# Mutations at a nanobody interface with Shewanella FliT

A lysine is the only positively charged residue in the helical site considered here, where it sits among acidic side chains, amides and a hydrophobic patch. The target is FliT, the flagellar chaperone for FliD, from an unclassified Shewanella, and the binder is a 113-residue nanobody. All structures and changes in binding described here come from computation, and none has been measured.

Target sequence: MQNIIEQLADVNNNILLVLEKIDKLIPDDEESALLVSELQTFIDQRETCLQALVIDDEFTDADFLLKQQHLTQQIMTQASKVMAECQTRIQGNKNTNRQISAYKAIESNR

Starting nanobody: QVQLVESGGGLVQPGRSLRLSCAASGYTIKYNTIAWYRQAPGKQRELVASINSFGDTNYADSVKGRFTISRDNGKNTVYLQMNSLKPEDTAVYYCNVLAADYWGQGTQVTVSS

The two are predicted to dock like this:
């Protein structure tokens, strides 16, 4: 439980840092595809941590979960904004359906 | 305190190999993409190779087939195996945690006759 809370804090910080970095990219930067993939990986890690807390009968901190729900909304809003700005920079040849699907999933999720 | 320490650089003749290491402390890197960059004097820093948390790799065209990036999450360390070194590979090599923008101090690689 405490390890999951620490992991969640780390991944939340990584998501905010990567969103800030994507937002500052120059068009056609080869790093943008790597950063978009990295963002999806962090979102998946965050969802795993949150699910583990939700099903834990010993975890009762409703205010913490409400804070995470608000942060989820912030993440989804900012991710949609930066993904829309980055979509034309994704290299078609090297970008797999996984990267494109992650981008579309972020826009459609929640 | 997060610290990334590169090692394994040196002076070598063309055609030889070097293995660079990037050891992290204060931060668990297994969930992150780690990248190697290099910067030669008077040039802009360039991406050389990256490895994500799943083990997927990418390489700059100039090093494909010669360099191999790998990771050992148990040692919190990333490696760059550099084979068939050329004088144009001469640079300071840096490792970087892509999302968090943590950087090492770099290790010098010099390829010269």

Numbering runs sequentially along each chain, without an antibody scheme. In the starting model, the nanobody's CDR1 hydrogen bonds to FliT Asn14, Glu38 and Gln45. CDR3 covers FliT Val18, Leu34, Leu35 and Phe42 and engages the lysine, Lys21, while framework Tyr37 hydrogen bonds to FliT Glu31. Each variant is made from, and compared with, the best design so far, called the reference.

## Y31D + T33D + L98F

This variant is predicted to destabilize the complex severely and yields no reliable pose. In the reference, CDR1 Tyr31 lies against FliT Gln7, CDR1 Thr33 hydrogen bonds to FliT Glu38, and CDR3 Leu98 rests on FliT Leu34 and Leu35. Aspartate could repel Glu38 and phenylalanine could crowd the leucines, but the effects cannot be separated.

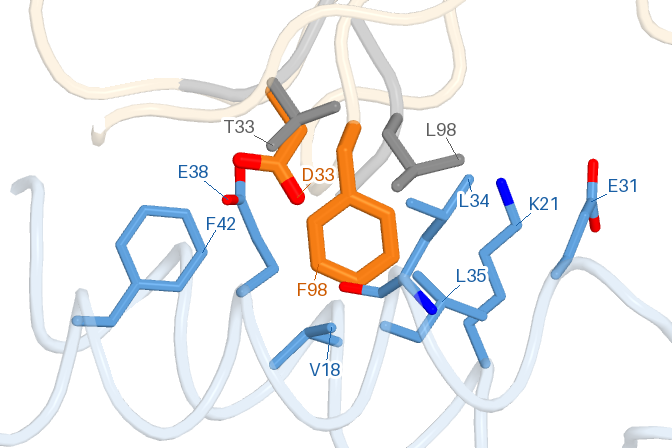
L98F and T33D overlaid on the reference pose near FliT Leu34, Leu35 and Glu38, with old side chains gray, new ones orange and target residues blue. Here and below, any dashes link polar atoms that lie close in one sampled model; a bond that most other predictions lack is treated as absent in the text.

## N32F + T33K + D101E

Computed binding goes down sharply, and the nanobody cannot be placed with confidence. CDR1 Asn32, which grazes FliT Asn14, Glu38 and Phe42, becomes a bulky ring, and CDR3 Asp101, salt-bridged to FliT Lys21, is lengthened. Lysine at 33 complements FliT Glu38 in charge but may be too long to substitute for threonine.

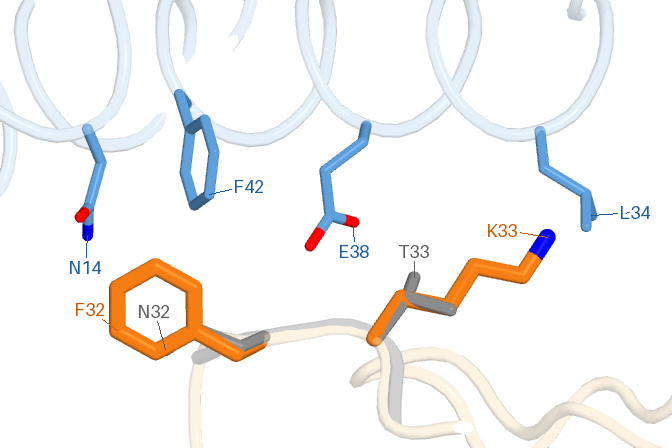
N32F and T33K overlaid on the reference pose, with FliT Asn14, Leu34, Glu38 and Phe42.

## T33S + L98W + A99V

The combination underperforms badly in silico, with no dependable binding mode. Serine preserves the hydroxyl at CDR1 position 33, whereas the CDR3 mutations enlarge residues already in contact with the target: Leu98 with FliT Leu34 and Leu35, and Ala99 with FliT Val18 and Phe42. Overfilling this patch is a plausible cause.

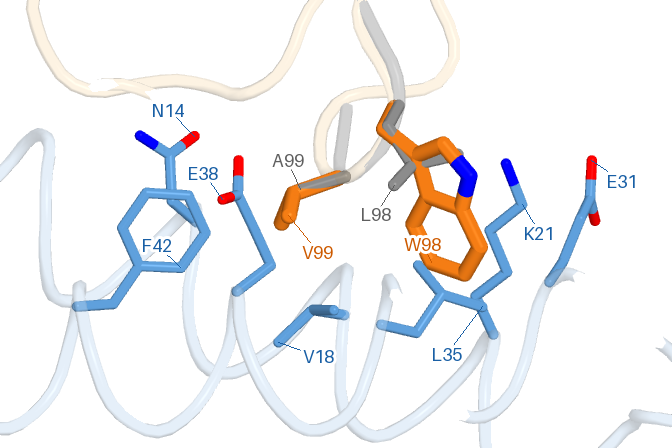
L98W and A99V overlaid on the reference pose near FliT Val18, Leu35 and Phe42.

## N32Q

This mutation alone is computed to be highly unfavorable and leaves the pose uncertain. Glutamine keeps the amide of CDR1 Asn32 and adds only a methylene. The light contacts of Asn32 with FliT Asn14, Glu38 and Phe42 hardly explain so large an effect; the residue may occupy a tight space or help shape the loop.

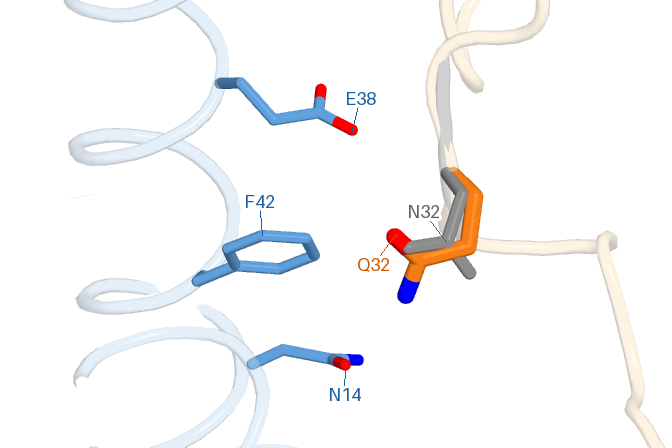
N32Q overlaid on the reference pose, with FliT Asn14, Glu38 and Phe42.

## Y31L + I34L + F54K

Together these mutations are predicted to stabilize the complex, and the variant becomes the reference. CDR1 Leu31 keeps the backbone hydrogen bond to FliT Gln45 and now packs against that residue, where tyrosine leaned on FliT Gln7. CDR2 Lys54 gives up the contact of phenylalanine with FliT Thr41, and CDR1 position 34 has no lasting target contact before or after. A closer fit at Gln45 may contribute, but no mutation is isolated.

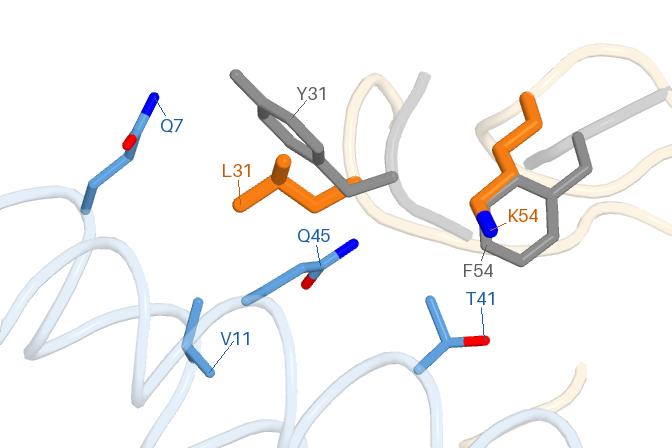
Y31L and F54K with FliT Gln7, Val11, Thr41 and Gln45.

## S50A + N96F + A99L

A large drop in computed binding follows, and the pose shifts. CDR3 Leu99 adds FliT Asn14 to its contacts with Val18 and Phe42, while CDR3 Phe96 loses a faint contact with FliT Lys21. In CDR2, Ala50 meets FliT Leu34 and Ser53 bonds to FliT Glu38. However, nanobody Tyr27 separates from FliT Asn14, and Leu31 from FliT Gln45. The added CDR3 bulk may lever CDR1 out of place.

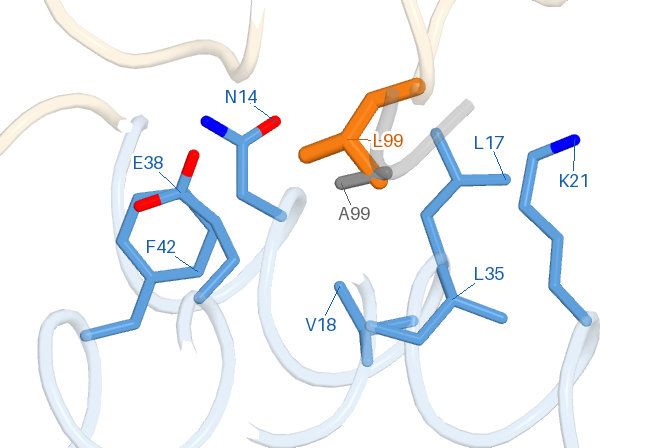
A99L among FliT residues including Asn14, Val18 and Phe42.

## N32D

Aspartate at CDR1 position 32 is predicted to destabilize the complex greatly, and no trustworthy pose emerges. In the current reference, Asn32 lies against FliT Phe42. Aspartate has nearly the same shape, so the likely problem is chemical: it removes a hydrogen bond donor and sets a negative charge beside an aromatic ring and FliT Glu38.

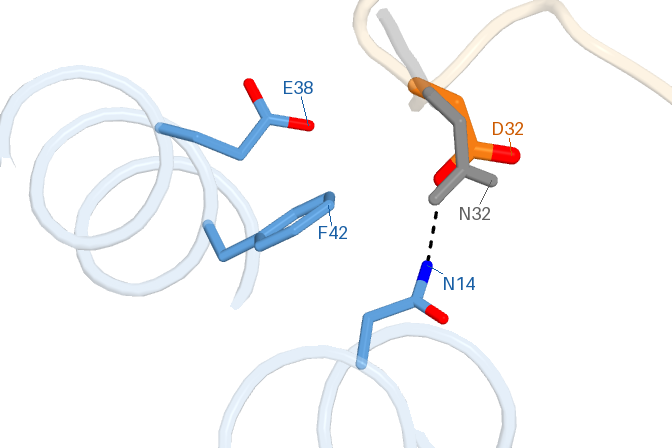
N32D with FliT Asn14, Glu38 and Phe42.

## N32K

With lysine at the same position, computed binding again falls steeply and the pose is unresolved. A positive charge might pair with FliT Glu38, but the long side chain replaces a compact one seated on FliT Phe42. Taken with glutamine and aspartate, this suggests that the position needs both the size and the neutrality of asparagine.

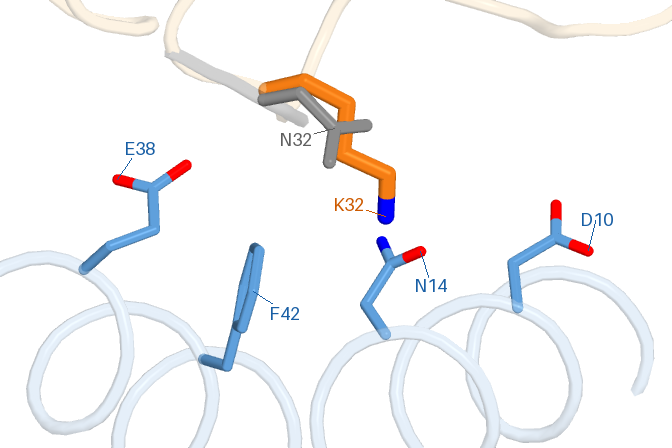
N32K overlaid on the reference pose, with FliT Asp10, Asn14, Glu38 and Phe42.

## K30L

The variant underperforms the reference in silico. CDR1 Lys30 only brushes FliT Gln7, and leucine makes no persistent contact. So minor a difference does not explain the result, although a positive charge may suit this acidic target better than an exposed hydrophobic group.

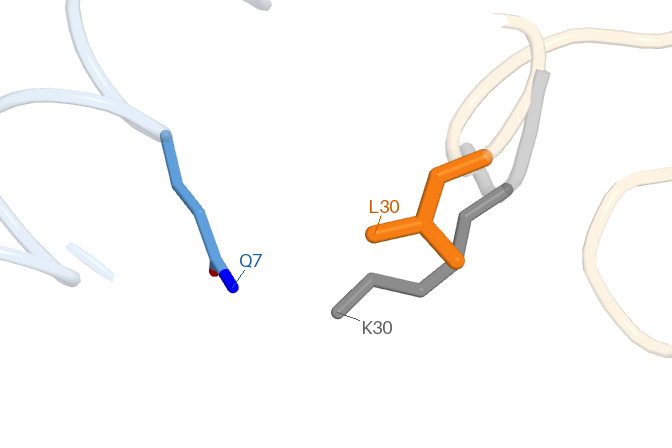
K30L beside FliT Gln7.

## Y27N + L31F + Y102N

This set is computed to be strongly unfavorable and displaces the nanobody. In CDR1, Asn27 hydrogen bonds to FliT Asp10 where tyrosine bonded to Asn14, and Phe31 still lies on FliT Gln45 but without the backbone hydrogen bond. CDR3 position 102 loses its marginal contact with FliT Leu17, and nanobody Ala99 leaves FliT Phe42. The disturbance spans both loops and cannot be assigned to one mutation.

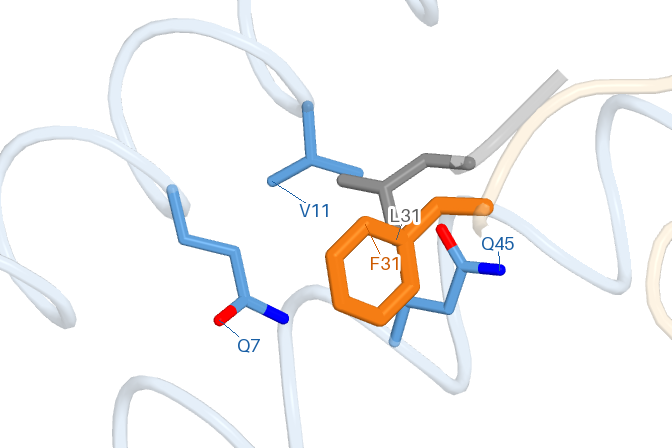
L31F with FliT Gln7, Val11 and Gln45.

## T33N

Computed binding goes down by a wide margin, with no credible pose. CDR1 Thr33 engages FliT Glu38 through backbone and side-chain hydrogen bonding. Asparagine can also donate a hydrogen bond, but its donor lies farther from the backbone, so the carboxylate probably calls for the geometry of a short hydroxyl side chain.

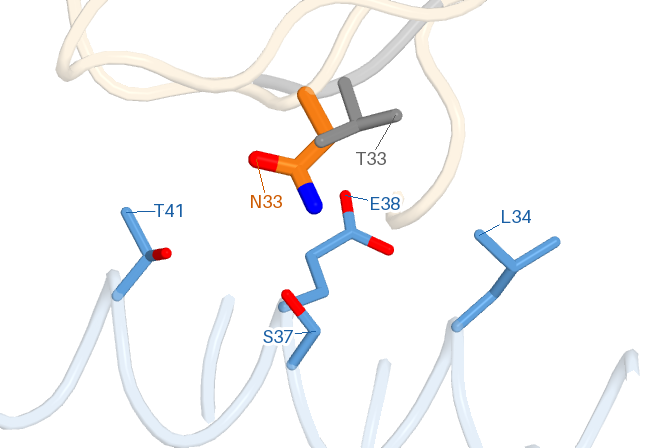
T33N with FliT Leu34, Ser37, Glu38 and Thr41.

## S53R + N96S + A99G

In silico this variant falls far short of the reference and has no well-defined pose. CDR2 Ser53 lies at the fringe of FliT Thr41 and Gln45, and CDR3 Asn96 at the fringe of FliT Lys21. Glycine at 99 removes the methyl group that meets FliT Val18 and Phe42 and may loosen CDR3, though the bulky arginine could also be responsible.

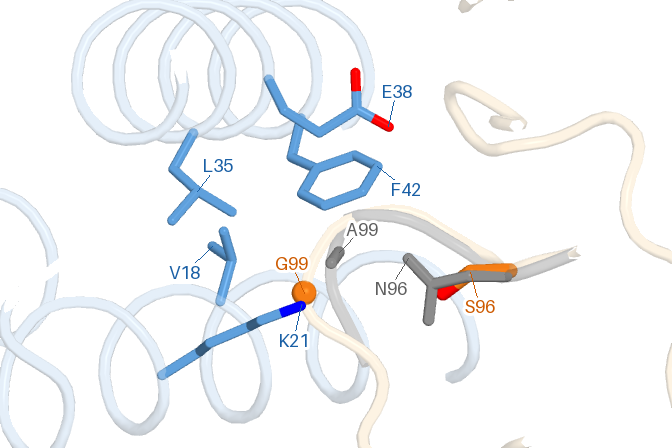
A99G and N96S overlaid on the reference pose near FliT Val18, Lys21 and Phe42.

## L98Y

Tyrosine at CDR3 position 98 is predicted to destabilize the complex markedly, leaving no reliable pose. Leu98 fits against FliT Leu34 and Leu35 and makes a backbone hydrogen bond to FliT Lys21. A longer, rigid ring probably does not fit there, consistent with the earlier combinations containing phenylalanine or tryptophan.

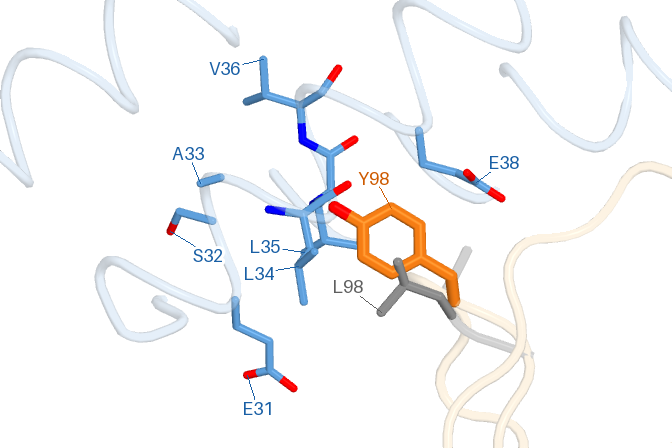
L98Y overlaid on the reference pose near FliT Glu31, Leu34, Leu35 and Glu38.

## L31F + T33S + Y102F

These mutations are computed to be unfavorable. CDR1 Ser33 reproduces the hydrogen bonding of threonine to FliT Glu38, supporting the role of a short hydroxyl. CDR1 Phe31 again touches FliT Gln45 without the backbone hydrogen bond, and CDR3 Phe102 loses the slight contact with FliT Leu17. The recurring loss at Gln45 points toward L31F but does not isolate it.

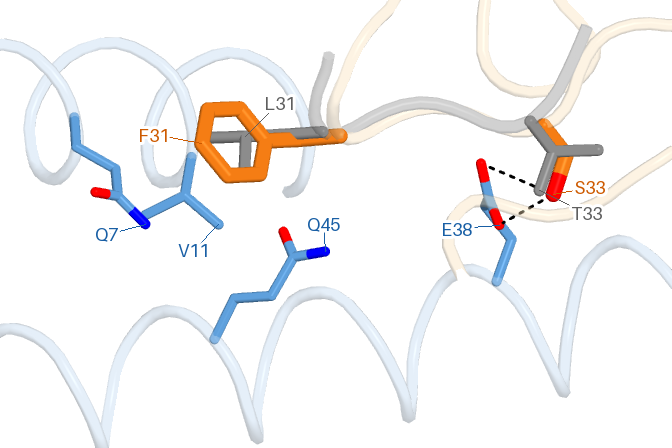
L31F and T33S with FliT Gln7, Val11, Glu38 and Gln45.

## A100R

Computed binding goes up, and this variant becomes the reference. CDR3 Ala100 only skims FliT Leu17 and Lys21. Arginine packs along Leu17, makes a backbone hydrogen bond to Lys21, and reaches a salt bridge with FliT Asp10 and a hydrogen bond with Asn14. Nanobody Tyr27 also gains packing and hydrogen bonding with Asp10, while Ala99 loses FliT Val18. Arginine appears well matched, with an aliphatic stem for the leucine and a charged tip for the polar residues beyond.

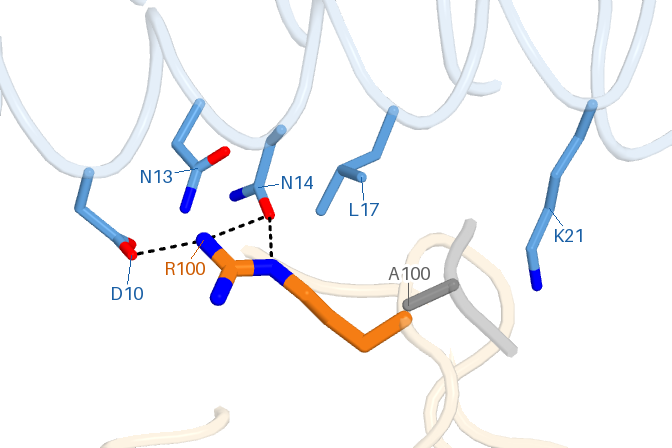
A100R with FliT Asp10, Asn13, Asn14, Leu17 and Lys21.

## R100N

Asparagine at this CDR3 position underperforms heavily in silico. It keeps the contact with FliT Leu17 and the backbone bond to Lys21, and nanobody Ala99 regains FliT Val18. The side-chain links to FliT Asp10 and Asn14 disappear, as do the contacts of nanobody Tyr27 with Asp10. The advantage of arginine thus seems to lie in its reach and charge.

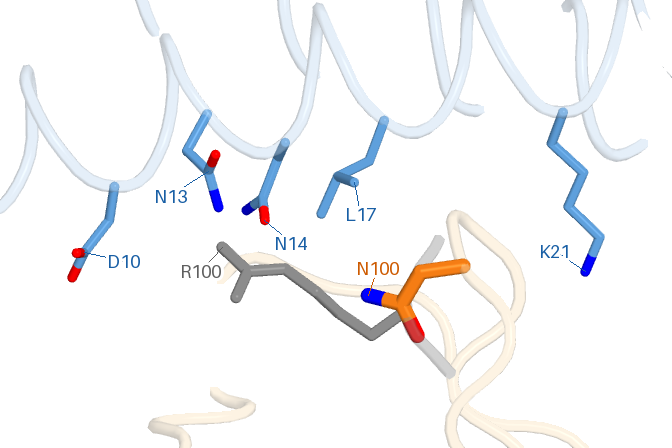
R100N with FliT Asp10, Asn13, Asn14, Leu17 and Lys21.

## L98N

This mutation is predicted to destabilize the complex. CDR3 Asn98 still touches FliT Leu34 and now packs against and hydrogen bonds to FliT Glu38, while CDR2 Ser53 gains a bond to FliT Gln45. The packing on FliT Leu35 and the backbone bond to Lys21 are lost. The new polar interactions apparently do not compensate for leucine's fit to the hydrophobic patch.

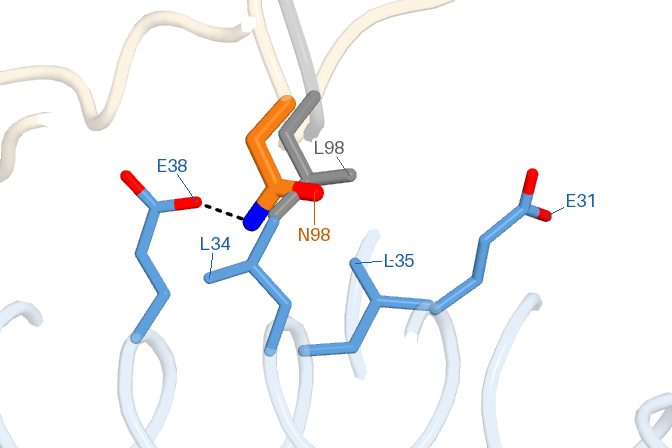
L98N with FliT Glu31, Leu34, Leu35 and Glu38.

## Y27P + L31G + L98D

The variant is computed to be very unfavorable, and its placement is undetermined. In CDR1, proline removes the side chain that bonds to FliT Asp10 and Asn14, and glycine removes the one that rests on FliT Gln45. In CDR3, aspartate brings a negative charge to the leucine patch near FliT Glu31 and Glu38. Any of these could account for the result.

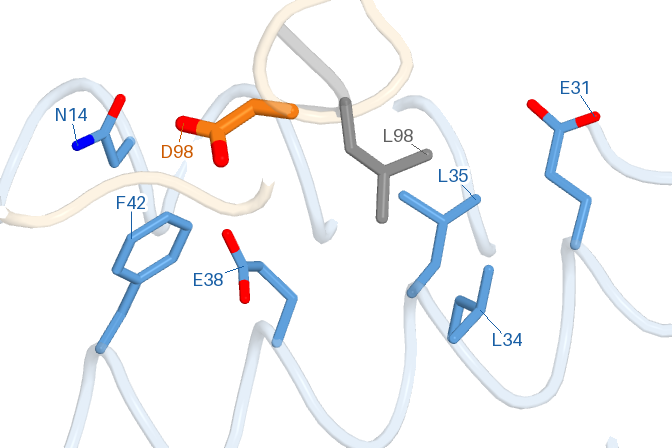
L98D overlaid on the reference pose near FliT Glu31, Leu34, Leu35 and Glu38.

## The resulting design

The best design carries Y31L + I34L + F54K + A100R. It far outperforms the starting nanobody in silico, and its interface is modelled with confidence.

Final nanobody: QVQLVESGGGLVQPGRSLRLSCAASGYTIKLNTLAWYRQAPGKQRELVASINSKGDTNYADSVKGRFTISRDNGKNTVYLQMNSLKPEDTAVYYCNVLARDYWGQGTQVTVSS

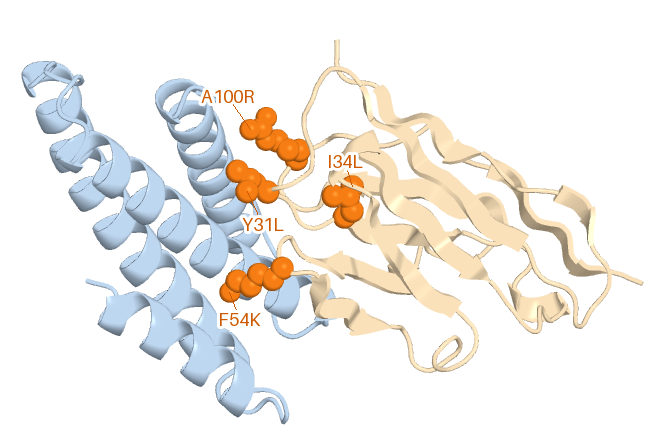
The whole final complex, with FliT pale blue, the nanobody pale orange and side chains that differ from the start as orange spheres.

## What the predictions favor at this site

In CDR3, the predictions favor a long, positively charged side chain at position 100, where arginine crosses FliT Leu17 to reach Asp10 and Asn14. Position 98 suits a medium aliphatic residue, with leucine fitting FliT Leu34 and Leu35 and allowing the backbone bond to Lys21. Alanine appears sufficient at 99 against FliT Phe42, although alternatives are tested only in combination.

In CDR1, the favored arrangement has Tyr27 bonding to FliT Asp10 and Asn14, Leu31 against FliT Gln45 with the backbone bond intact, and a short hydroxyl side chain at 33, preferably threonine, for FliT Glu38. Asn32 and Lys30 are best retained despite their modest contacts. CDR2 contributes little beyond Ser50 resting on FliT Leu34.

The predictions argue against aromatic or polar residues at 98, longer or charged residues at 32, an amide at 33 and a short side chain at 100. New contacts are of little apparent value when they come at the cost of CDR1's hydrogen bonds or CDR3's hydrophobic fit.